Engineer: The target is a bacterial cytoplasmic protein: MAEPTNGEIRMDAANLYREESYTDLKAGTLRKLVPVKPDGTDDPARAPVFSVATQVMTPAGILPLSGEVAGAKTLEEAVAGFSAAIKQALADLREEMEAVQRERASQIVVPGRNTPPPPPDLLMR

The starting antibody Fv, numbered sequentially along each chain, is: VH: QVQLVQSGAEVKKPGSSVKVSCKASGYAFDLSLFSWVRQAPGQGLEYLGYIEGLLGNTNYNDKFKGRVTITADKSTSTAYMELSSLRSEDTAVYYCAREILLVGLGEINVWGQGTMVTVSS VL: DVVMTQSPLSLPVTLGQPASISCRSSQSLLDTNGNTRLYWFQQRPGQSPRRLIYKVSNRASGVPDRFSGSGSGTDFTLKISRVEAEDVGVYYCMQQLHLPWTFGQGTKLEIK

Predicted starting complex, target first:
């Protein structure tokens, strides 16, 4: 009989990665997620994932920006794809924030609905 | 190459409105903050407000009492500033300026050529 | 509004000599990330402004190394080590921390 879980947060041993970070100290950071087995050795059955991370300075503060480098399998390919990944991350962020703004606007409703208050300061992270 | 090109000079009567355009080229529009600044003849620089290319959020200098509206059109890579209820003291050169918002690239700041707006009867 | 006060407002300088411009803010310009949001702009006669210095001391691309910025808190300085004829114009400091963003009054640099 499977026992019920108690709601504990657990790490999935079958889905482990070693993170490697690379930066030019200017445009941002590339992260390589290298799949590993539970003993820490490389898992060649799974492909590495590359992501970009950088920061956008807004009038309200610094906003983190991140996204996957689509199709990159090597660090050289990830570097070559950095600019495109940043463009995509900006587009995704804008779409996400526009969806939040639409949801806030739709919460101006007639009395009798329970609407949660909007989050404070969406521009701060 | 990064450039900002503004619309041409305008002569307006008091009480009317003016809308100045600022066409951007080069970097992705979403990476930019667009500011509007004016300079009356023989005077210093005065900040009007900004719009973020990424989210379209704006901020305005309250000294203009809601007379300033800043907008952007991503499909044409163009920012706009509209000043309503014009007065003779609004006679000035109006500049747009663009900042690239990536932290490590924060040295990129570009100004348009300016647009003279003359308000006279 | 944060008041930015420049001194001097008029600065006649002999070619080849140093020049120094002071800017004082009515409030600290240090943000929560450790950046001091103080900027310097140059406006040559008949031209749009251009940014010379960002975040106190960093020269913008293409700005000659004879320009330098320094300062902290509320007191800032722009220096030109040896003034050249092309340096004629008006210099503005600007703060970009407290909305609305504000400029100093300007310092007119002239060759004498």
């Amino acid at each position: 009989m499977a026992e019920p879980t108690n709601g504990e947060i657990r790490m999935d041993a079958a889905n482990l990665y070693r993170e490697e970070s690379y930066t030019d100290l200017k445009a941002g950071t590339l992260r390589k997620l290298v799949p590993v087995k539970p003993d820490g050795t490389d898992d060649p059955a799974r492909a590495p994932v590359f992501s970009v991370a950088t920061q956008v300075m807004t009038p309200a503060g610094i906003l983190p920006l991140s996204g996957e480098v689509a199709g990159a399998k090597t660090l050289e390919e990830a570097v070559a794809g950095f600019s495109a990944a940043i463009k995509q991350a900006l587009a995704d962020l804008r779409e996400e924030m526009e969806a939040v703004q639409r949801e806030r606007a739709s919460q101006i409703v007639v009395p009798g609905r329970n609407t949660p208050p909007p989050p404070p300061d969406l521009l701060m992270r | 190459q990064v450039q900002l090109v503004q619309s041409g000079a305008e002569v307006k009567k008091p009480g009317s409105s003016v809308k100045v355009s600022c066409k951007a080229s080069g970097y992705a529009f979403d990476l930019s903050l667009f500011s509007w600044v004016r300079q009356a003849p023989g005077q210093g620089l005065e900040y009007l407000g900004y719009i973020e290319g990424l989210l379209g959020n704006t901020n305005y200098n309250d000294k203009f009492k809601g007379r300033v509206t800043i907008t952007a059109d991503k499909s044409t890579s163009t920012a706009y500033m509209e000043l309503s209820s014009l007065r003779s003291e609004d006679t000035a050169v109006y500049y747009c300026a663009r900042e690239i918002l990536l932290v490590g690239l924060g040295e990129i700041n570009v100004w348009g050529q300016g647009t003279m707006v003359t308000v006279s009867s | 509004d944060v008041v930015m006060t420049q001194s001097p407002l008029s600065l006649p300088v002999t070619l080849g000599q140093p020049a120094s411009i002071s800017c004082r803010s009515s409030q600290s310009l240090l943000d929560t990330n450790g950046n001091t949001r103080l900027y310097w702009f140059q406006q040559r006669p008949g031209q749009s402004p251009r940014r010379l210095i960002y975040k106190v001391s960093n020269r913008a691309s293409g700005v000659p190394d004879r320009f330098s910025g320094s300062g902290s808190g509320t007191d800032f300085t722009l220096k030109i080590s040896r003034v050249e004829a092309e340096d004629v114009g008006v210099y503005y400091c600007m703060q970009q921390l407290h909305l609305p963003w504000t400029f100093g009054q300007g310092t007119k640099l002239e060759i004498k």

Analyst: All the structures and effects here are computed predictions, with no binding measurements behind them.

Engineer: What does VH Leu54Val do in CDR-H2?

Analyst: It is predicted to stabilize the complex. The leucine lies against Leu90 and Arg94 on a target helix. Valine keeps Leu90, makes a backbone hydrogen bond to Arg94 and also meets target strand residues Val56 and Thr58. Meanwhile, VH Leu55 trades target Met97 for Leu63, and VH Leu101 loses target Val56. The shorter, branched side chain may fit better between helix and strand. This design becomes the template.

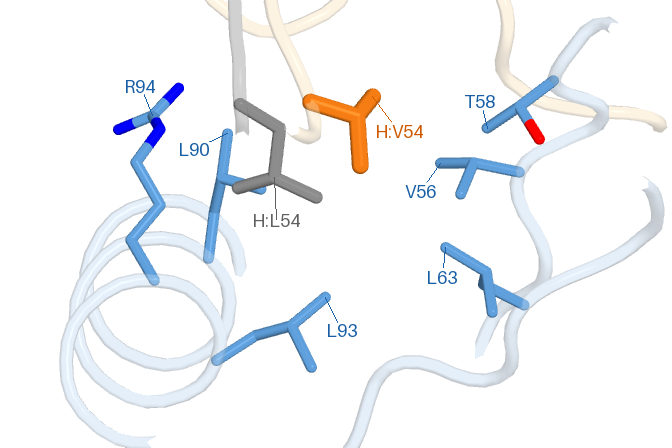
VH Leu54Val near target Val56, Thr58, Leu90 and Arg94, with the old side chain gray, the new one orange and target residues blue. Only one of the repeated predictions is pictured each time, with dashes for its possible hydrogen bonds; a bond that most other predictions lack is treated as absent in the text.

Engineer: What about VH Gly106Leu in CDR-H3 with VL Arg37Tyr in CDR-L1?

Analyst: The modelled interface improves. The glycine has no steady partner, whereas leucine rests against target Met57. The arginine also leans on Met57, but tyrosine only grazes it. A greasy methionine plausibly prefers nonpolar neighbors to a charged one, though neither edit can take the credit alone. Both join the template.

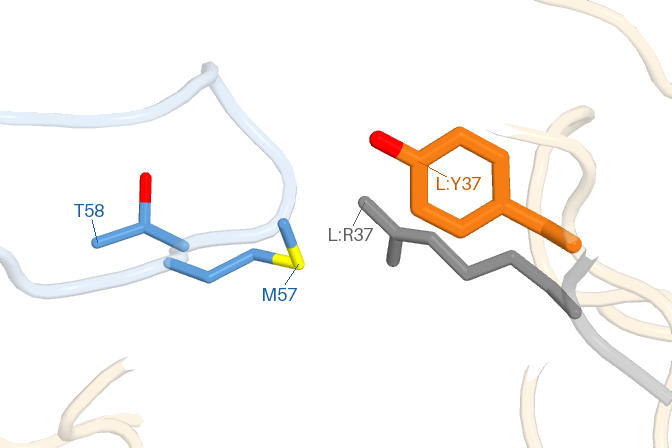
VL Arg37Tyr beside target Met57 and Thr58.

Engineer: How do VH Glu52Arg and Leu55Asn in CDR-H2 fare with VH Leu105Ile in CDR-H3?

Analyst: They are computed to be strongly unfavorable. In the template, VH Glu52 brushes target Pro59, VH Leu55 covers target Leu63 and Met97, and VH Leu105 lies against target Lys26. The variant cannot be placed reliably, so its contacts are unknown. Reversing a charge and putting an amide on a hydrophobic patch are both possible costs. The template stays.

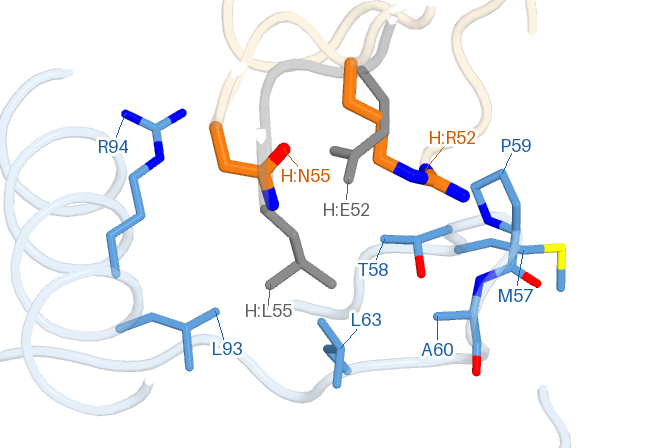
VH Leu55Asn and Glu52Arg laid onto the template's pose, near target Thr58, Pro59 and Leu63.

Engineer: And VH Gly104Gln in CDR-H3 with VL Trp101Tyr in CDR-L3?

Analyst: The predicted effect is negative, so neither is kept. Glutamine reaches target Leu25 and Lys26, where glycine only skims Lys26. Tyrosine, however, retains little of the tryptophan's contact with target Pro59, and the pose shifts. Proline sits well on a broad aromatic face, so the smaller ring may be the cost, but so may the loss of a flexible glycine.

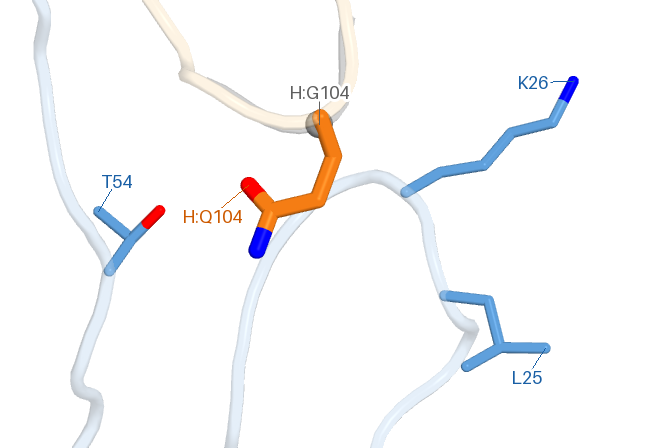
VH Gly104Gln with target Leu25, Lys26 and Thr54.

Engineer: What happens with VH Gly53Leu in CDR-H2, VH Leu106Gly and VL Tyr37Trp?

Analyst: The predicted effect is about neutral, and the template is unchanged. VH residue 53 keeps its backbone hydrogen bond to target Arg94. Removing VH Leu106 gives up a contact with target Met57, while VL Trp37 engages that methionine more fully than tyrosine does, and the binder shifts. One hydrophobic contact may be compensating for the other.

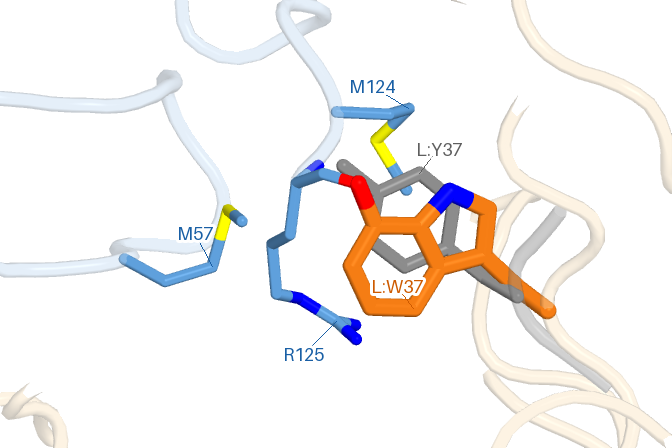
VL Tyr37Trp with target Met57, Met124 and Arg125.

Engineer: How does the design with VH Leu55Ile and Gly104Tyr compare?

Analyst: The modelled interface deteriorates, and both edits are dropped. Isoleucine holds target Met97 but loses Leu63. Tyrosine spreads over target Leu25, Lys26 and Gly28, with a change in pose. Once again, extra contact from VH position 104 comes in a poorer design. That suggests the loop prefers glycine, although a second edit clouds each case.

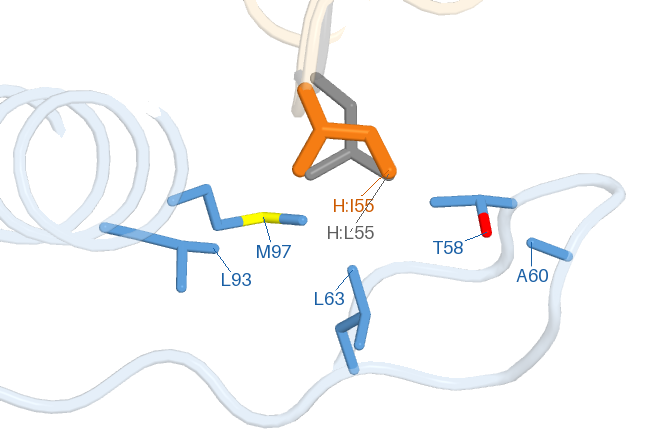
VH Leu55Ile near target Thr58, Leu63 and Met97.

Engineer: What about VH Glu52Val, VH Leu102Thr in CDR-H3 and VL Asn33His in CDR-L1?

Analyst: Together they are predicted to destabilize the complex severely, so none is carried forward. In the template, VH Leu102 sits against target strand residue Thr54, VH Glu52 is at the edge of target Pro59, and VL Asn33 has no lasting contact. No dependable pose emerges for the variant. Threonine may be too short and polar to replace the leucine, but the other edits could matter too.

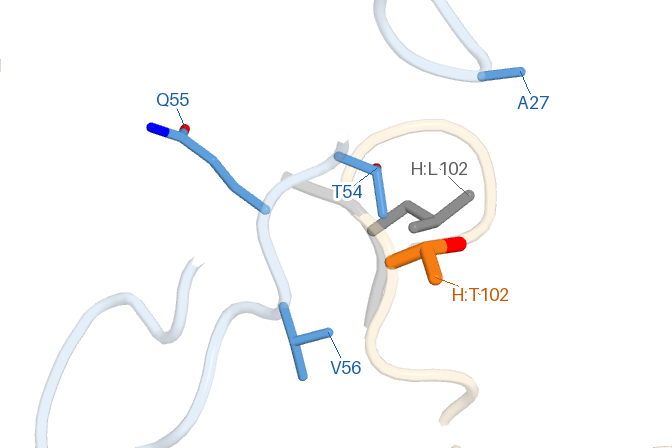
VH Leu102Thr with target Ala27, Thr54, Gln55 and Val56.

Engineer: And VL Asn35Asp alone, in CDR-L1?

Analyst: It is computed to be unfavorable, so asparagine stays. The amide lightly touches target Met57 and Ile62. Aspartate keeps only the faint Met57 contact, and the pose moves. Since the two side chains are nearly the same size, the likely cost is a charge beside hydrophobic residues.

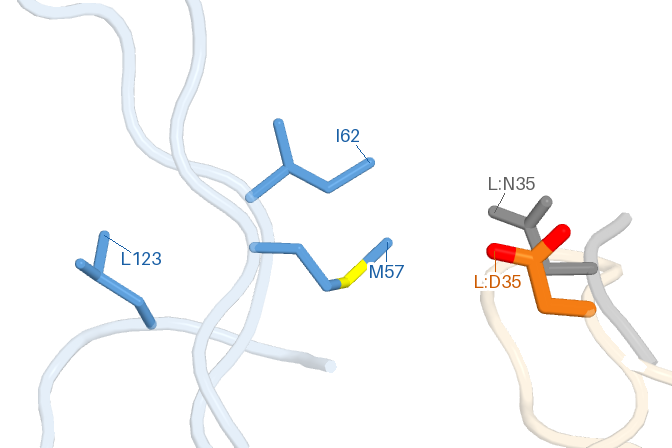
VL Asn35Asp near target Met57, Ile62 and Leu123.

Engineer: What do VH Leu33Phe in CDR-H1 and VH Leu102Tyr do?

Analyst: The modelled interface deteriorates sharply. The template's VH Leu33 meets target Pro59 and its VH Leu102 meets target Thr54, but with both replaced the binder's placement is uncertain. Aromatic rings may be too bulky for one or both sites. The leucines remain.

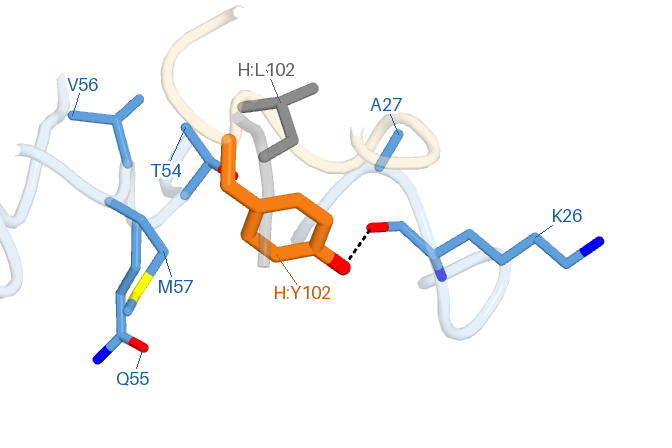
VH Leu102Tyr among target Lys26, Ala27, Thr54 and Val56.

Engineer: How about VL Trp101Val by itself?

Analyst: It is predicted to destabilize the complex. Valine no longer reaches target Pro59, and as the binder shifts, VH Leu33 and Tyr50 lose that proline too. VH Glu52 and Asn57 move against it instead, while VH Leu55 swaps target Leu63 for Thr58. Along with the tyrosine design, this suggests that the large indole ring organizes the pocket around Pro59. The template keeps its tryptophan.

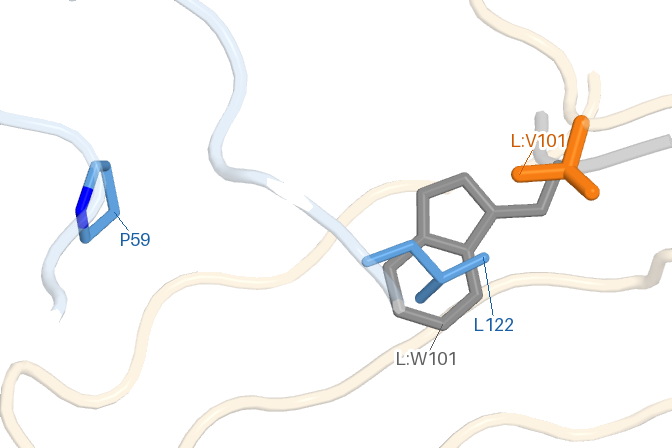
VL Trp101Val with target Pro59 and Leu122.

Engineer: What is the effect of VH Asp30Glu in CDR-H1?

Analyst: The computed stability is essentially unchanged. Aspartate contacts target Leu90 and forms a salt bridge with target Arg94. Glutamate loses the bridge and merely grazes target Lys87 and Leu90. The contacts don't explain why this costs so little, though exposed salt bridges often contribute only modestly. Aspartate is retained.

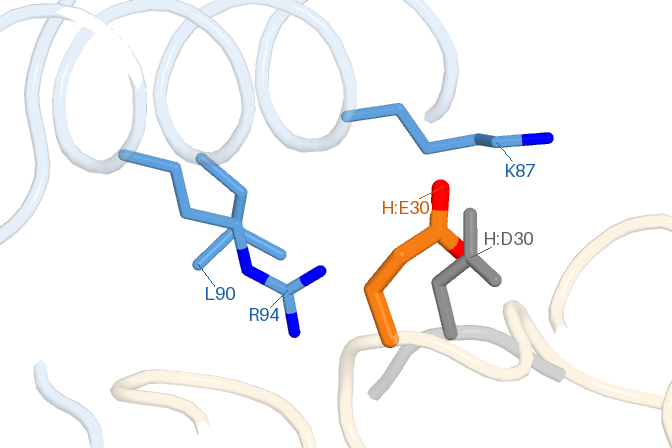
VH Asp30Glu beside target Lys87, Leu90 and Arg94.

Engineer: And VH Leu102Ala with Glu107Leu, both in CDR-H3?

Analyst: The predicted effect is strongly negative, and the template stands. There is no trustworthy pose to inspect. Alanine removes most of the side chain that meets target Thr54, and leucine removes a negative charge lying just within reach of target Lys26. Every design so far that replaces VH Leu102 fares very badly, which points to that leucine without isolating it.

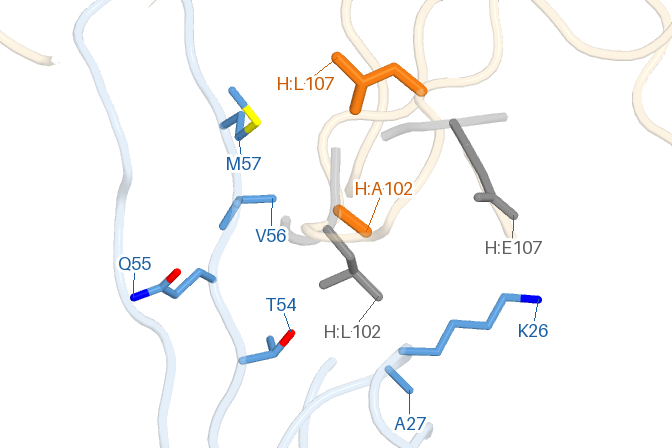
VH Leu102Ala and Glu107Leu with target Lys26, Ala27, Thr54 and Gln55.

Engineer: What about VH Leu31Tyr in CDR-H1 with VH Val54Gln?

Analyst: The pair is computed to be highly unfavorable and is set aside. In the template, both positions contact target Leu90, and the valine also touches target Val56 and Thr58. The variant's position is unresolved. Both edits bring polar groups to a largely hydrophobic surface, where they might shed water without finding hydrogen-bond partners.

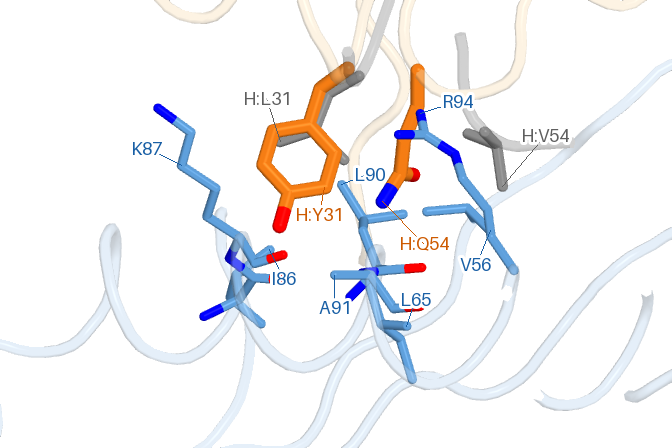
VH Leu31Tyr and Val54Gln laid onto the template's pose, near target Val56, Leu65, Ile86 and Leu90.

Engineer: How do VH Leu31Phe, VH Gly53Gln and VL Tyr37Trp fare together?

Analyst: They are predicted to stabilize the complex, and this design becomes the template. Where leucine touches only target Leu90, phenylalanine nestles among target Val56, Leu65, Ile86, Lys87 and Leu90, spanning strands and helix. Unlike tyrosine, it has no hydroxyl to bury, which may suit this site. VH Gln53 keeps the backbone hydrogen bond to target Arg94, and VL Trp37 lies against target Met57 and Arg113.

The pose also adjusts: VH Val54 leaves target Leu90, VH Leu102 leaves target Thr54, and VH Val103 exchanges target Val56 for Met57. This design alone cannot separate the three edits.

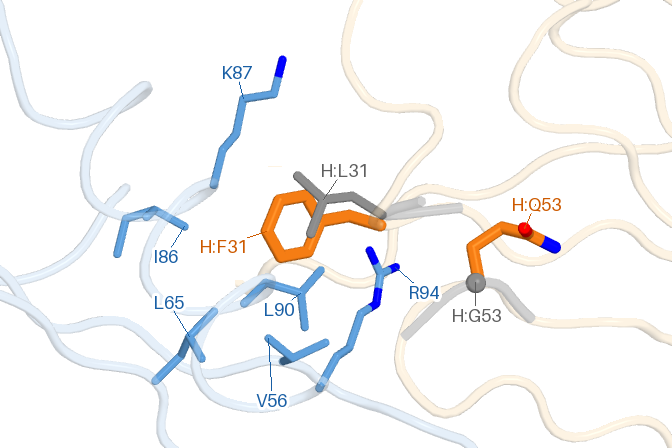
VH Leu31Phe and Gly53Gln, with the old binder laid onto the new pose, near target Val56, Leu65, Ile86, Leu90 and Arg94.

Engineer: What does VL Trp37Tyr do on that template?

Analyst: It is computed to be roughly neutral, so tryptophan stays. Tyrosine gives up the contacts with target Met57 and Arg113 at little apparent cost. The previous gain therefore probably comes from the VH edits. The contacts point to VH Phe31, though its effect is not separated from that of VH Gln53.

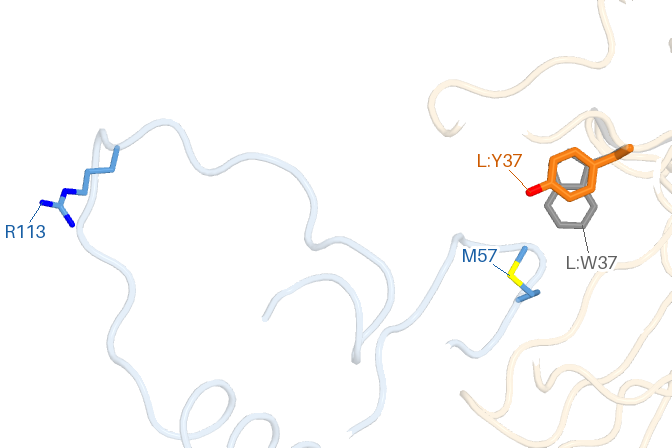
VL Trp37Tyr with target Met57 and Arg113.

Engineer: Which design is best overall?

Analyst: The one carrying VH Leu31Phe, Gly53Gln, Leu54Val and Gly106Leu with VL Arg37Trp. It is predicted to be far more favorable than the start, and its interface is modelled with confidence. Its sequence is: VH: QVQLVQSGAEVKKPGSSVKVSCKASGYAFDFSLFSWVRQAPGQGLEYLGYIEQVLGNTNYNDKFKGRVTITADKSTSTAYMELSSLRSEDTAVYYCAREILLVGLLEINVWGQGTMVTVSS VL: DVVMTQSPLSLPVTLGQPASISCRSSQSLLDTNGNTWLYWFQQRPGQSPRRLIYKVSNRASGVPDRFSGSGSGTDFTLKISRVEAEDVGVYYCMQQLHLPWTFGQGTKLEIK

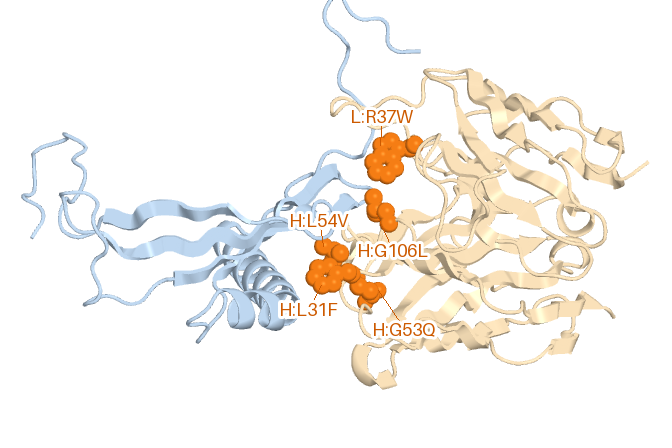
The whole final complex, with the target pale blue, the binder pale orange and side chains that differ from the start as orange spheres.

Engineer: So what does this target want from a binder?

Analyst: The predictions favor hydrophobic side chains sized to three sites. Between the target's strands and helix, they favor a nonpolar ring at VH 31 and a compact valine at VH 54, with VH Leu55 alongside. Around target Pro59, they favor VL Trp101 together with VH Leu33 and Tyr50. Along the target strand, VH Leu101 and Val103 pair backbone to backbone with Met57 and Gln55, while VH Leu106 covers the methionine's side chain.

There is apparent room for aspartate or glutamate at VH 30, and for tyrosine or tryptophan at VL 37. The predictions disfavor a small residue at VL 101 and a negative charge at VL 35. Less certainly, because those edits come in combinations, they also disfavor replacing VH Glu52, Leu55 or Leu102, enlarging VH Gly104, or adding polar groups at VH 31 and 54.